Scientist: The target is a PD-(D/E)XK nuclease superfamily protein from Bacteroidales: MWRRKPRLSYIGKFVRELRSGDVDAFLTRLKAFFADFPYELKAKTECHYQVVFYLVFKLMGQFCDAKVRGAKGRADAVVKTKDYIYVFEFKLDGSVKDALRQIDEKGYLLPYEADGRELVKIGVSFSKEDRNLGCWEIV

The starting design is a 63-residue minibinder: NYGEYLRSLRRNMKRALTILEAYAMTPDGFDKARRKIREEVKMEVVREAALDIVDVFEREARQ

Modelled complex:
Amino acid sequence: MWRRKPRLSYIGKFVRELRSGDVDAFLTRLKAFFADFPYELKAKTECHYQVVFYLVFKLMGQFCDAKVRGAKGRADAVVKTKDYIYVFEFKLDGSVKDALRQIDEKGYLLPYEADGRELVKIGVSFSKEDRNLGCWEIV
Amino acid sequence: NYGEYLRSLRRNMKRALTILEAYAMTPDGFDKARRKIREEVKMEVVREAALDIVDVFEREARQ
């Protein structure tokens, strides 16, 4: 498959962190990425951040297998690396526990039970008030 | 209708993504990326998000 090497510090580091299994580092850096946005809080909407999530995960898709889907109030992403298959569920002002339950209920990992790679579930909350990631839980 | 909104959103996101992939992955493309985003991405929410991404990438590249 025809993937380019990562060239930018943020995207390149995102991909490296996920390839190595360091989801905490990836989410910490993603939180820093959101904090680095030029300030204009009153103009930023929920849809703006969903578009940013979509574009970032799609940009990562130049360097690894990433699929992202969005819906009102949530987004999910499946990222496949050599050693890991990650499923992220992002919820706006929702609980991390509900996000993890939803991953199980949707059966996102069922096709990969015999795959051999390590299966990792990540529930992430997004705080509307802070306009950034809140907390997360990796399972 | 809502279906037309979602199709427009998806179209504009693909256009923004194409520009970001072509020009915003290296520092020498940031200005061109901004020009093409402003010219070709019609939907404000998508255009603004893409421009913000370029700004963050540029700020990091200066470090």

Where do they meet?

Colleague: The binder's first and third helices cover a largely helical patch of the target, with hydrophobic residues such as Phe33, Val51, Leu55 and Leu59 among polar ones such as Asp36 and His48. Every structure and every gain or loss here is computed, not measured.

Scientist: With the starting design as the baseline, take p.Ala24Glu + p.Glu60Pro. Binder Ala24 has no lasting contact, while Glu60 rests against target Ser9 and Tyr10, hydrogen-bonding to the latter's backbone. Would this tighten or loosen the grip?

Colleague: Loosen it greatly, by prediction. No reliable bound arrangement emerges. Proline lacks the backbone hydrogen a helix needs and may distort the end of helix 3, though Glu24 could contribute.

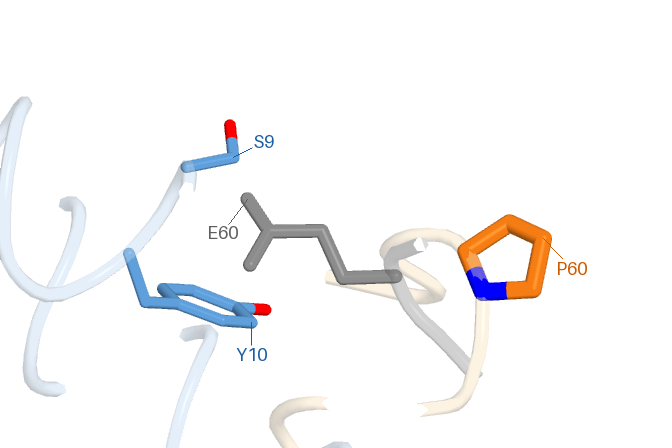
The p.Glu60Pro variant overlaid on the baseline pose near Ser9 and Tyr10, with the old side chain gray, the new one orange and target residues blue. Each close-up shows one of several predicted models, with close polar atoms joined by dashes; the discussion ignores those that don't recur across predictions.

Scientist: Binder Val46 touches target Val51, and Val56 nestles among target Tyr10, Phe33, Asp36 and Phe37. Should I prioritize p.Val46Met + p.Val56Leu?

Colleague: No, predicted binding falls sharply. The binder's placement becomes uncertain. Both replacements stay hydrophobic but reach further, so either may overfill a snug space.

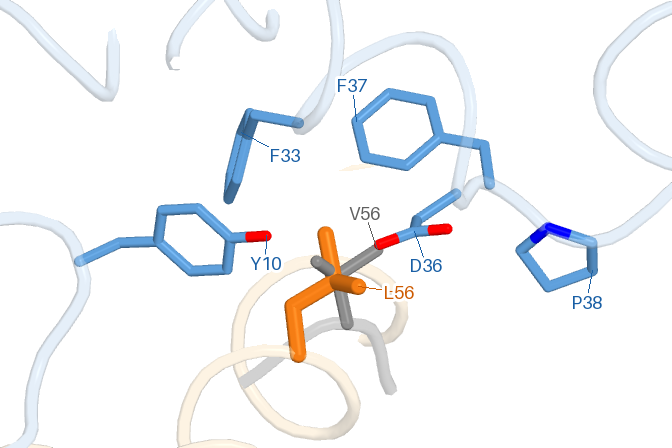
The p.Val56Leu substitution with target Tyr10, Phe33, Asp36, Phe37 and Pro38.

Scientist: Binder Val45 lies against target Cys47 and His48, and Ala50 grazes target Leu55. Does p.Val45Leu + p.Ala50Tyr favour or disfavour binding?

Colleague: It strongly disfavours predicted binding. There is no dependable complex to inspect, but a tyrosine ring may not fit where only a methyl group sat.

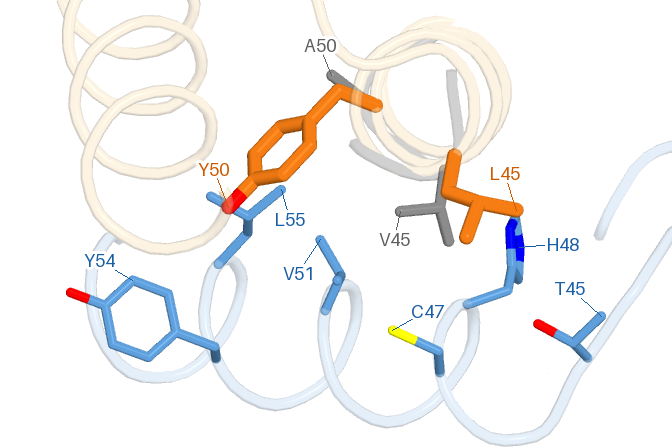
The p.Val45Leu + p.Ala50Tyr variant overlaid on the baseline pose near target Cys47, His48 and Leu55.

Scientist: Is p.Val45Ile + p.Phe57Lys bad news for binding? Besides that Val45 contact, it involves binder Phe57, which sits against target Ile11, Phe33 and Leu59.

Colleague: Yes, very bad news in the prediction, which settles on no clear pose. Lys57 is my main suspect, since it trades an aromatic ring for a charge in greasy surroundings.

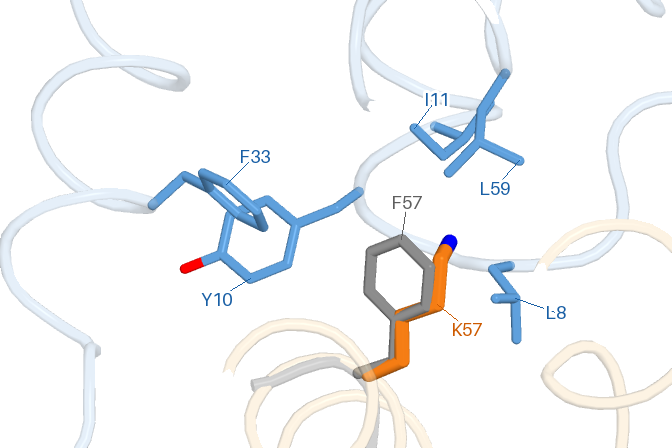
The p.Phe57Lys variant overlaid on the baseline pose near target Ile11, Phe33 and Leu59.

Scientist: Binder Ala49 meets target Val51, while Asp55 has no regular partner. Would p.Ala49Leu + p.Asp55Lys compromise the hold?

Colleague: Yes, the modelled hold suffers badly, and the docking is unresolved. Leucine may prop apart closely packed helices, although the charge reversal could also matter.

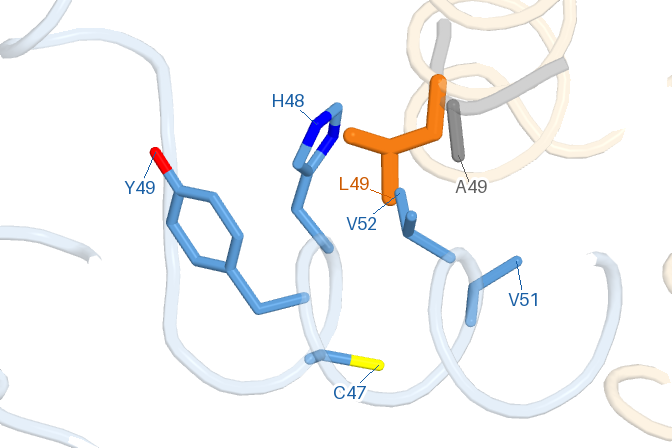
The p.Ala49Leu variant overlaid on the baseline pose near target His48, Val51 and Val52.

Scientist: Binder Leu20 leans on target Leu59, and Val45 on target Cys47 and His48. Would p.Leu20Arg + p.Val45Ile tighten or loosen the grip?

Colleague: Loosen it considerably, as computed, with no trustworthy placement. Arginine is plausibly a poor partner for a leucine, but Ile45 is not examined alone.

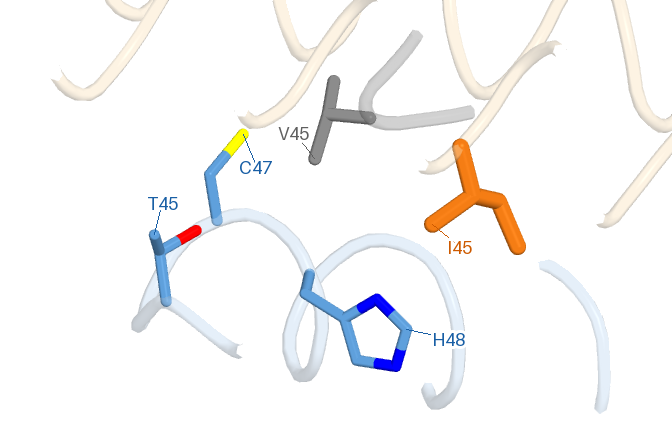
The p.Val45Ile variant overlaid on the baseline pose near target Thr45, Cys47 and His48.

Scientist: Binder Met13 spans target Val51 and Tyr54, and Val46 also touches that valine. Should I prioritize p.Met13Phe + p.Val46Pro?

Colleague: No, expected binding falls. The pose is too doubtful to give contacts. A rigid ring may fit less easily than methionine, or proline may unsettle helix 3.

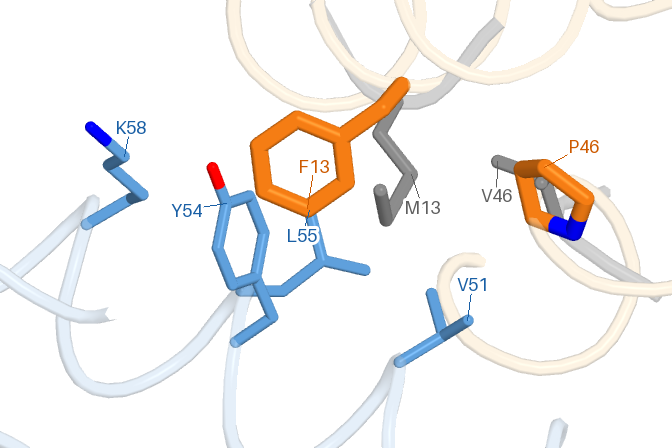
The p.Met13Phe + p.Val46Pro substitutions with target Val51, Tyr54, Leu55 and Lys58.

Scientist: Comment on p.Val46Gln + p.Glu60Asp. Binder Val46 contacts target Val51, and Glu60 contacts target Ser9 and Tyr10.

Colleague: It heavily disfavours computed binding. No convincing complex forms. Glutamine brings a polar group to a hydrophobic contact, while aspartate keeps the charge but suits helices less well. Either could be responsible.

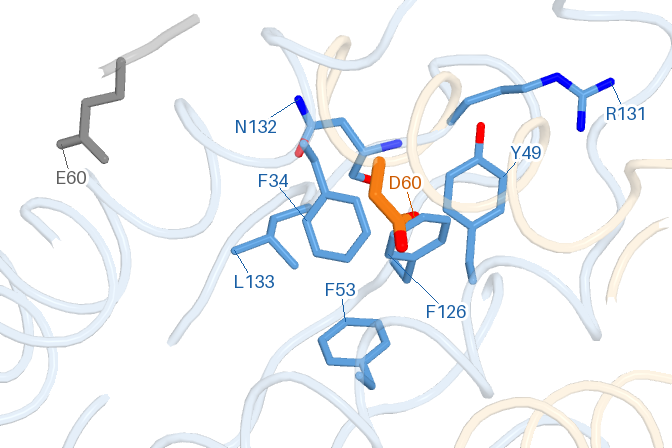
The p.Glu60Asp variant overlaid on the baseline pose, with target residues including Phe34, Tyr49, Phe53 and Arg131.

Scientist: Binder Thr18 makes no persistent contact, and Glu21 lies against target Gln62. Is p.Thr18Arg + p.Glu21Gly bad news?

Colleague: No, it's very good news for predicted binding, and this design becomes the baseline. Arg18 still has no steady partner, and Gly21 only brushes target Leu59 and Gln62. Yet binder Met13 gains target Leu55, Leu17 gains Gln62 and Met25 gains Leu59, while Val56 loses Tyr10. Removing the glutamate may let helix 1 settle closer, though arginine's liking for helices could help too.

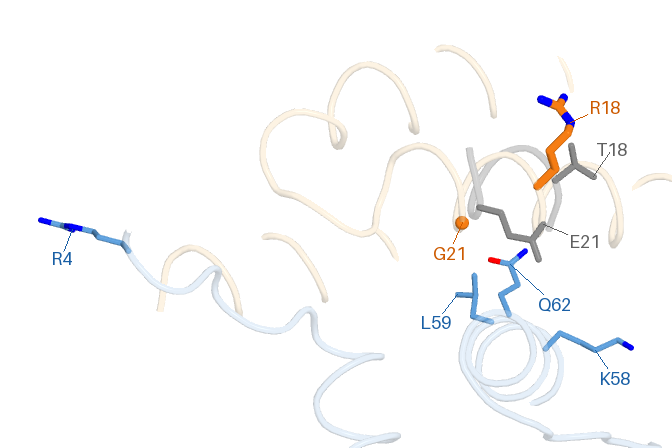
The p.Thr18Arg + p.Glu21Gly substitutions with target Lys58, Leu59 and Gln62.

Scientist: Binder Met13 now touches target Val51, Tyr54 and Leu55. Glu60 rests on target Tyr10 and forms a salt bridge with target Lys13. Would p.Met13Gln + p.Glu60Ala compromise the hold?

Colleague: Unlikely; the predicted hold tightens, and both substitutions join the baseline. Gln13 keeps only Tyr54, and Ala60 only Tyr10. Binder Ala16 and Leu20 pick up target Leu55, while Leu17 loses Gln62 and Ala49 loses Val52. The salt bridge thus seems dispensable. Alanine supports helices better than proline or aspartate, which may explain the pattern at position 60, but the credit cannot be divided.

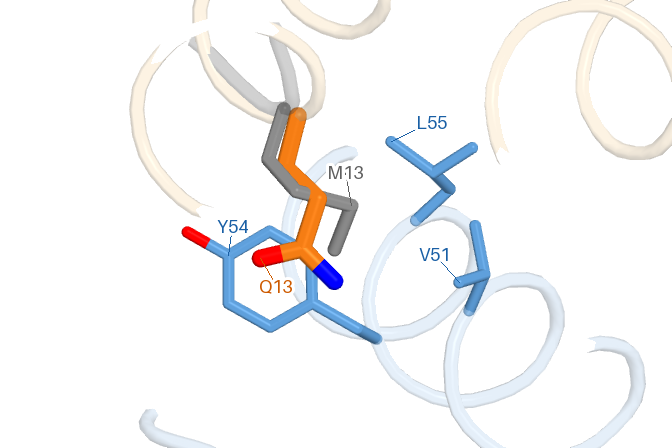
The p.Met13Gln substitution with target Val51, Tyr54 and Leu55.

Scientist: Binder Gly21 skims target Leu59 and Gln62, and Gln63 skims target Arg7. Would p.Gly21Met + p.Gln63Tyr tighten or loosen the grip?

Colleague: Loosen it, the prediction says. Met21 engages Gln62 and Tyr63 stays marginal, but binder Met25 loses target Leu59. With glutamate at position 21 that contact is also absent, suggesting a long side chain there holds the surfaces apart.

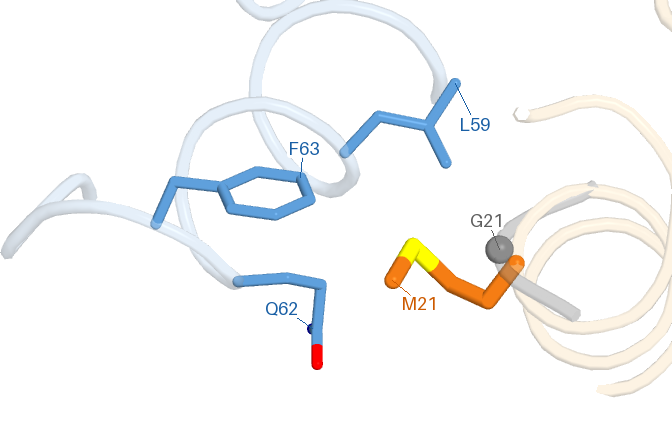
The p.Gly21Met substitution with target Leu59, Gln62 and Phe63.

Scientist: Binder Arg59 hydrogen-bonds to the backbone of target Asp36, and Ala61 makes a backbone hydrogen bond to target Arg7. Should I prioritize p.Arg59Glu + p.Ala61Glu?

Colleague: No, modelled binding falls. Both bonds disappear, leaving Glu59 unpartnered and Glu61 just within reach of Arg7. Glutamate cannot donate a hydrogen bond as arginine does, and Asp36 may repel it.

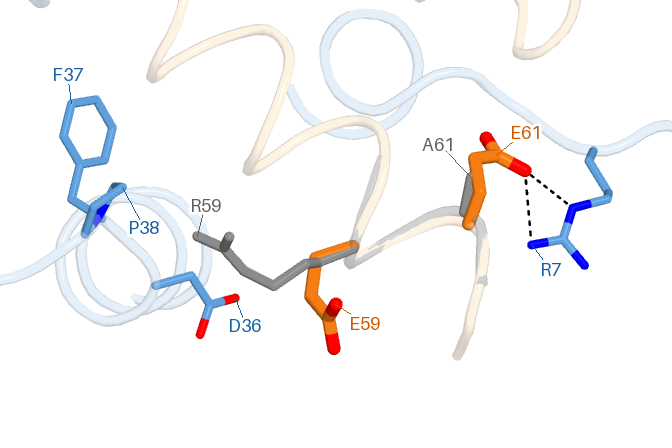
The p.Arg59Glu + p.Ala61Glu substitutions with target Arg7, Asp36, Phe37 and Pro38.

Scientist: Binder Leu20 covers target Leu55 and Leu59, and Glu48 forms a salt bridge with target Lys42. Does p.Leu20Gln + p.Glu48Lys favour or disfavour binding?

Colleague: It disfavours predicted binding by a wide margin. Gln20 keeps only Leu59, and Lys48 loses the bridge, merely grazing target His48. Binder Ile53 gains target Phe37, but Ala61 loses its bond to Arg7. I suspect both the reduced hydrophobic cover and a positive charge placed near a lysine.

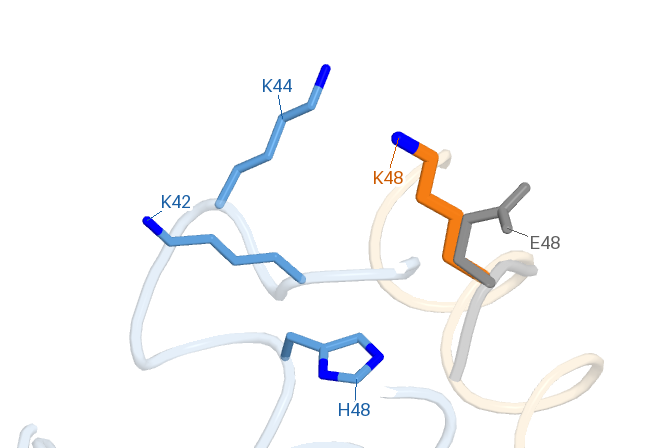
The p.Glu48Lys substitution with target Lys42, Lys44 and His48.

Scientist: Binder Leu17 rests on target Lys58 and Leu59, and Ala50 lightly touches target Leu55. Is p.Leu17Phe + p.Ala50Val bad news?

Colleague: Yes, computed binding drops steeply. Phe17 adds target Gln62, Val50 still only grazes Leu55, and binder Ala49 gains target His48. However, binder Ala16 loses Leu55, and Met25 loses Ile11 and Leu59. The extra bulk may lever helix 1 away, so a local gain costs packing elsewhere.

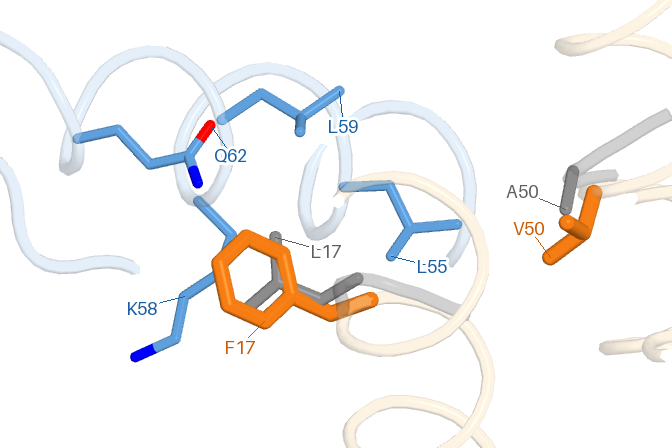
The p.Leu17Phe + p.Ala50Val substitutions with target Leu55, Lys58, Leu59 and Gln62.

Scientist: Binder Val45 contacts target Cys47 and His48, and Val56 contacts target Phe33, Asp36 and Phe37. Would p.Val45Leu + p.Val56Asn compromise the hold?

Colleague: Yes, severely, by prediction. Leu45 adds target Val51, and binder Ala49 gains Val52. Asn56 keeps both phenylalanines and hydrogen-bonds to Phe33's backbone, but loses Asp36. Binder Leu20 also loses Leu55, and Ala61 its bond to Arg7. The new bond may not repay burying an amide among aromatic rings, though every design with a larger residue 45 also fares poorly.

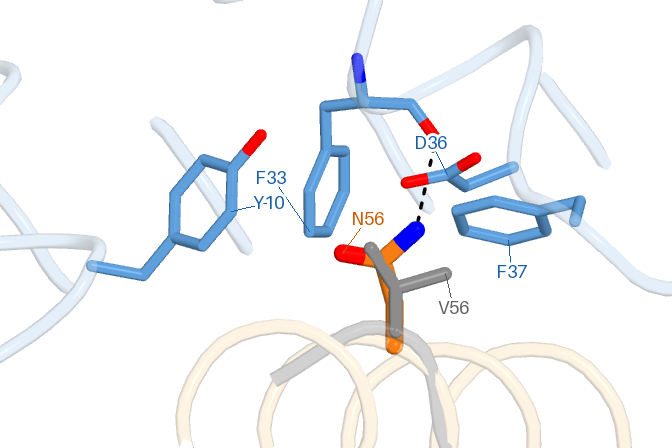
The p.Val56Asn substitution with target Tyr10, Phe33, Asp36 and Phe37.

Scientist: Binder Met25 reaches from a loop to target Ile11 and Leu59, while Gln63 brushes target Arg7. Would p.Met25Ser + p.Gln63Asp tighten or loosen the grip?

Colleague: Loosen it, as modelled. Ser25 makes only glancing contact with target Ser9, and Asp63 holds nothing consistently. Serine is probably too short and polar to cover that hydrophobic pair.

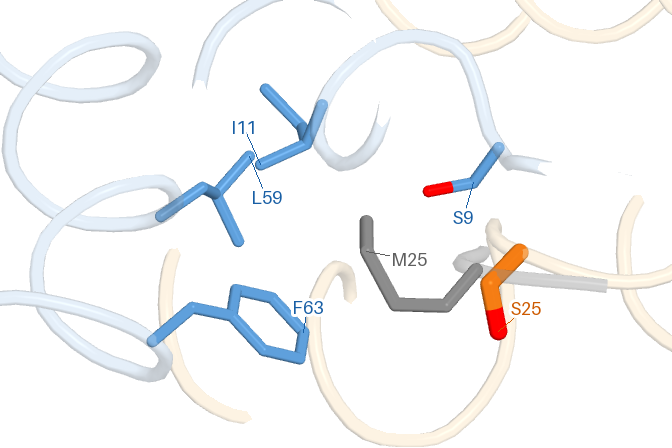
The p.Met25Ser substitution with target Ser9, Ile11, Leu59 and Phe63.

Scientist: Which design comes out best overall?

Colleague: The one carrying p.Met13Gln + p.Thr18Arg + p.Glu21Gly + p.Glu60Ala, with a confidently modelled interface and predicted binding far above the start: NYGEYLRSLRRNQKRALRILGAYAMTPDGFDKARRKIREEVKMEVVREAALDIVDVFERAARQ

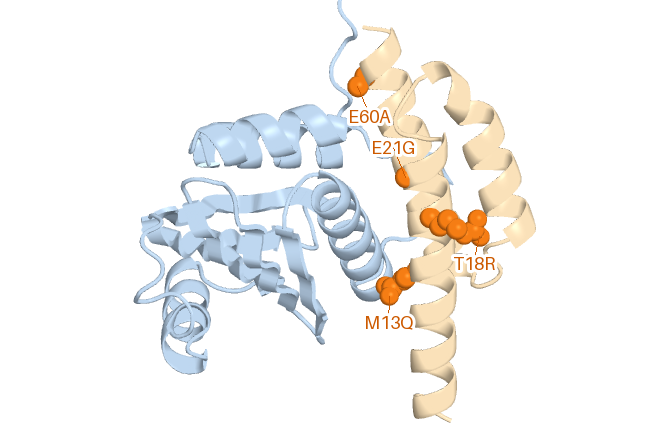
The final complex, target pale blue and binder pale orange, with side chains that differ from the start as orange spheres.

Scientist: What does this target want from a binder?

Colleague: The predictions favour a close hydrophobic fit, though paired substitutions leave individual preferences inferred. Binder Ala16, Leu17, Leu20 and Met25 cover the patch formed by target Ile11, Leu55 and Leu59. On helix 3, compact Val45, Val46 and Ala49, together with Ile53, follow the target helix from Cys47 to Leu55, while binder Val56 and aromatic Phe57 meet the cluster around target Phe33.

Around that core, they favour keeping binder Glu48 opposite target Lys42, Asp52 bonded to His48, Arg59 bonded to Asp36's backbone and Ala61 bonded to Arg7. They also favour glycine at binder position 21 alongside Arg18, and alanine at 60 alongside Gln13. They argue against extra bulk at close contacts, polar or charged residues at 20, 25, 56 and 57, charge reversals at 48 and 59, and proline in helix 3.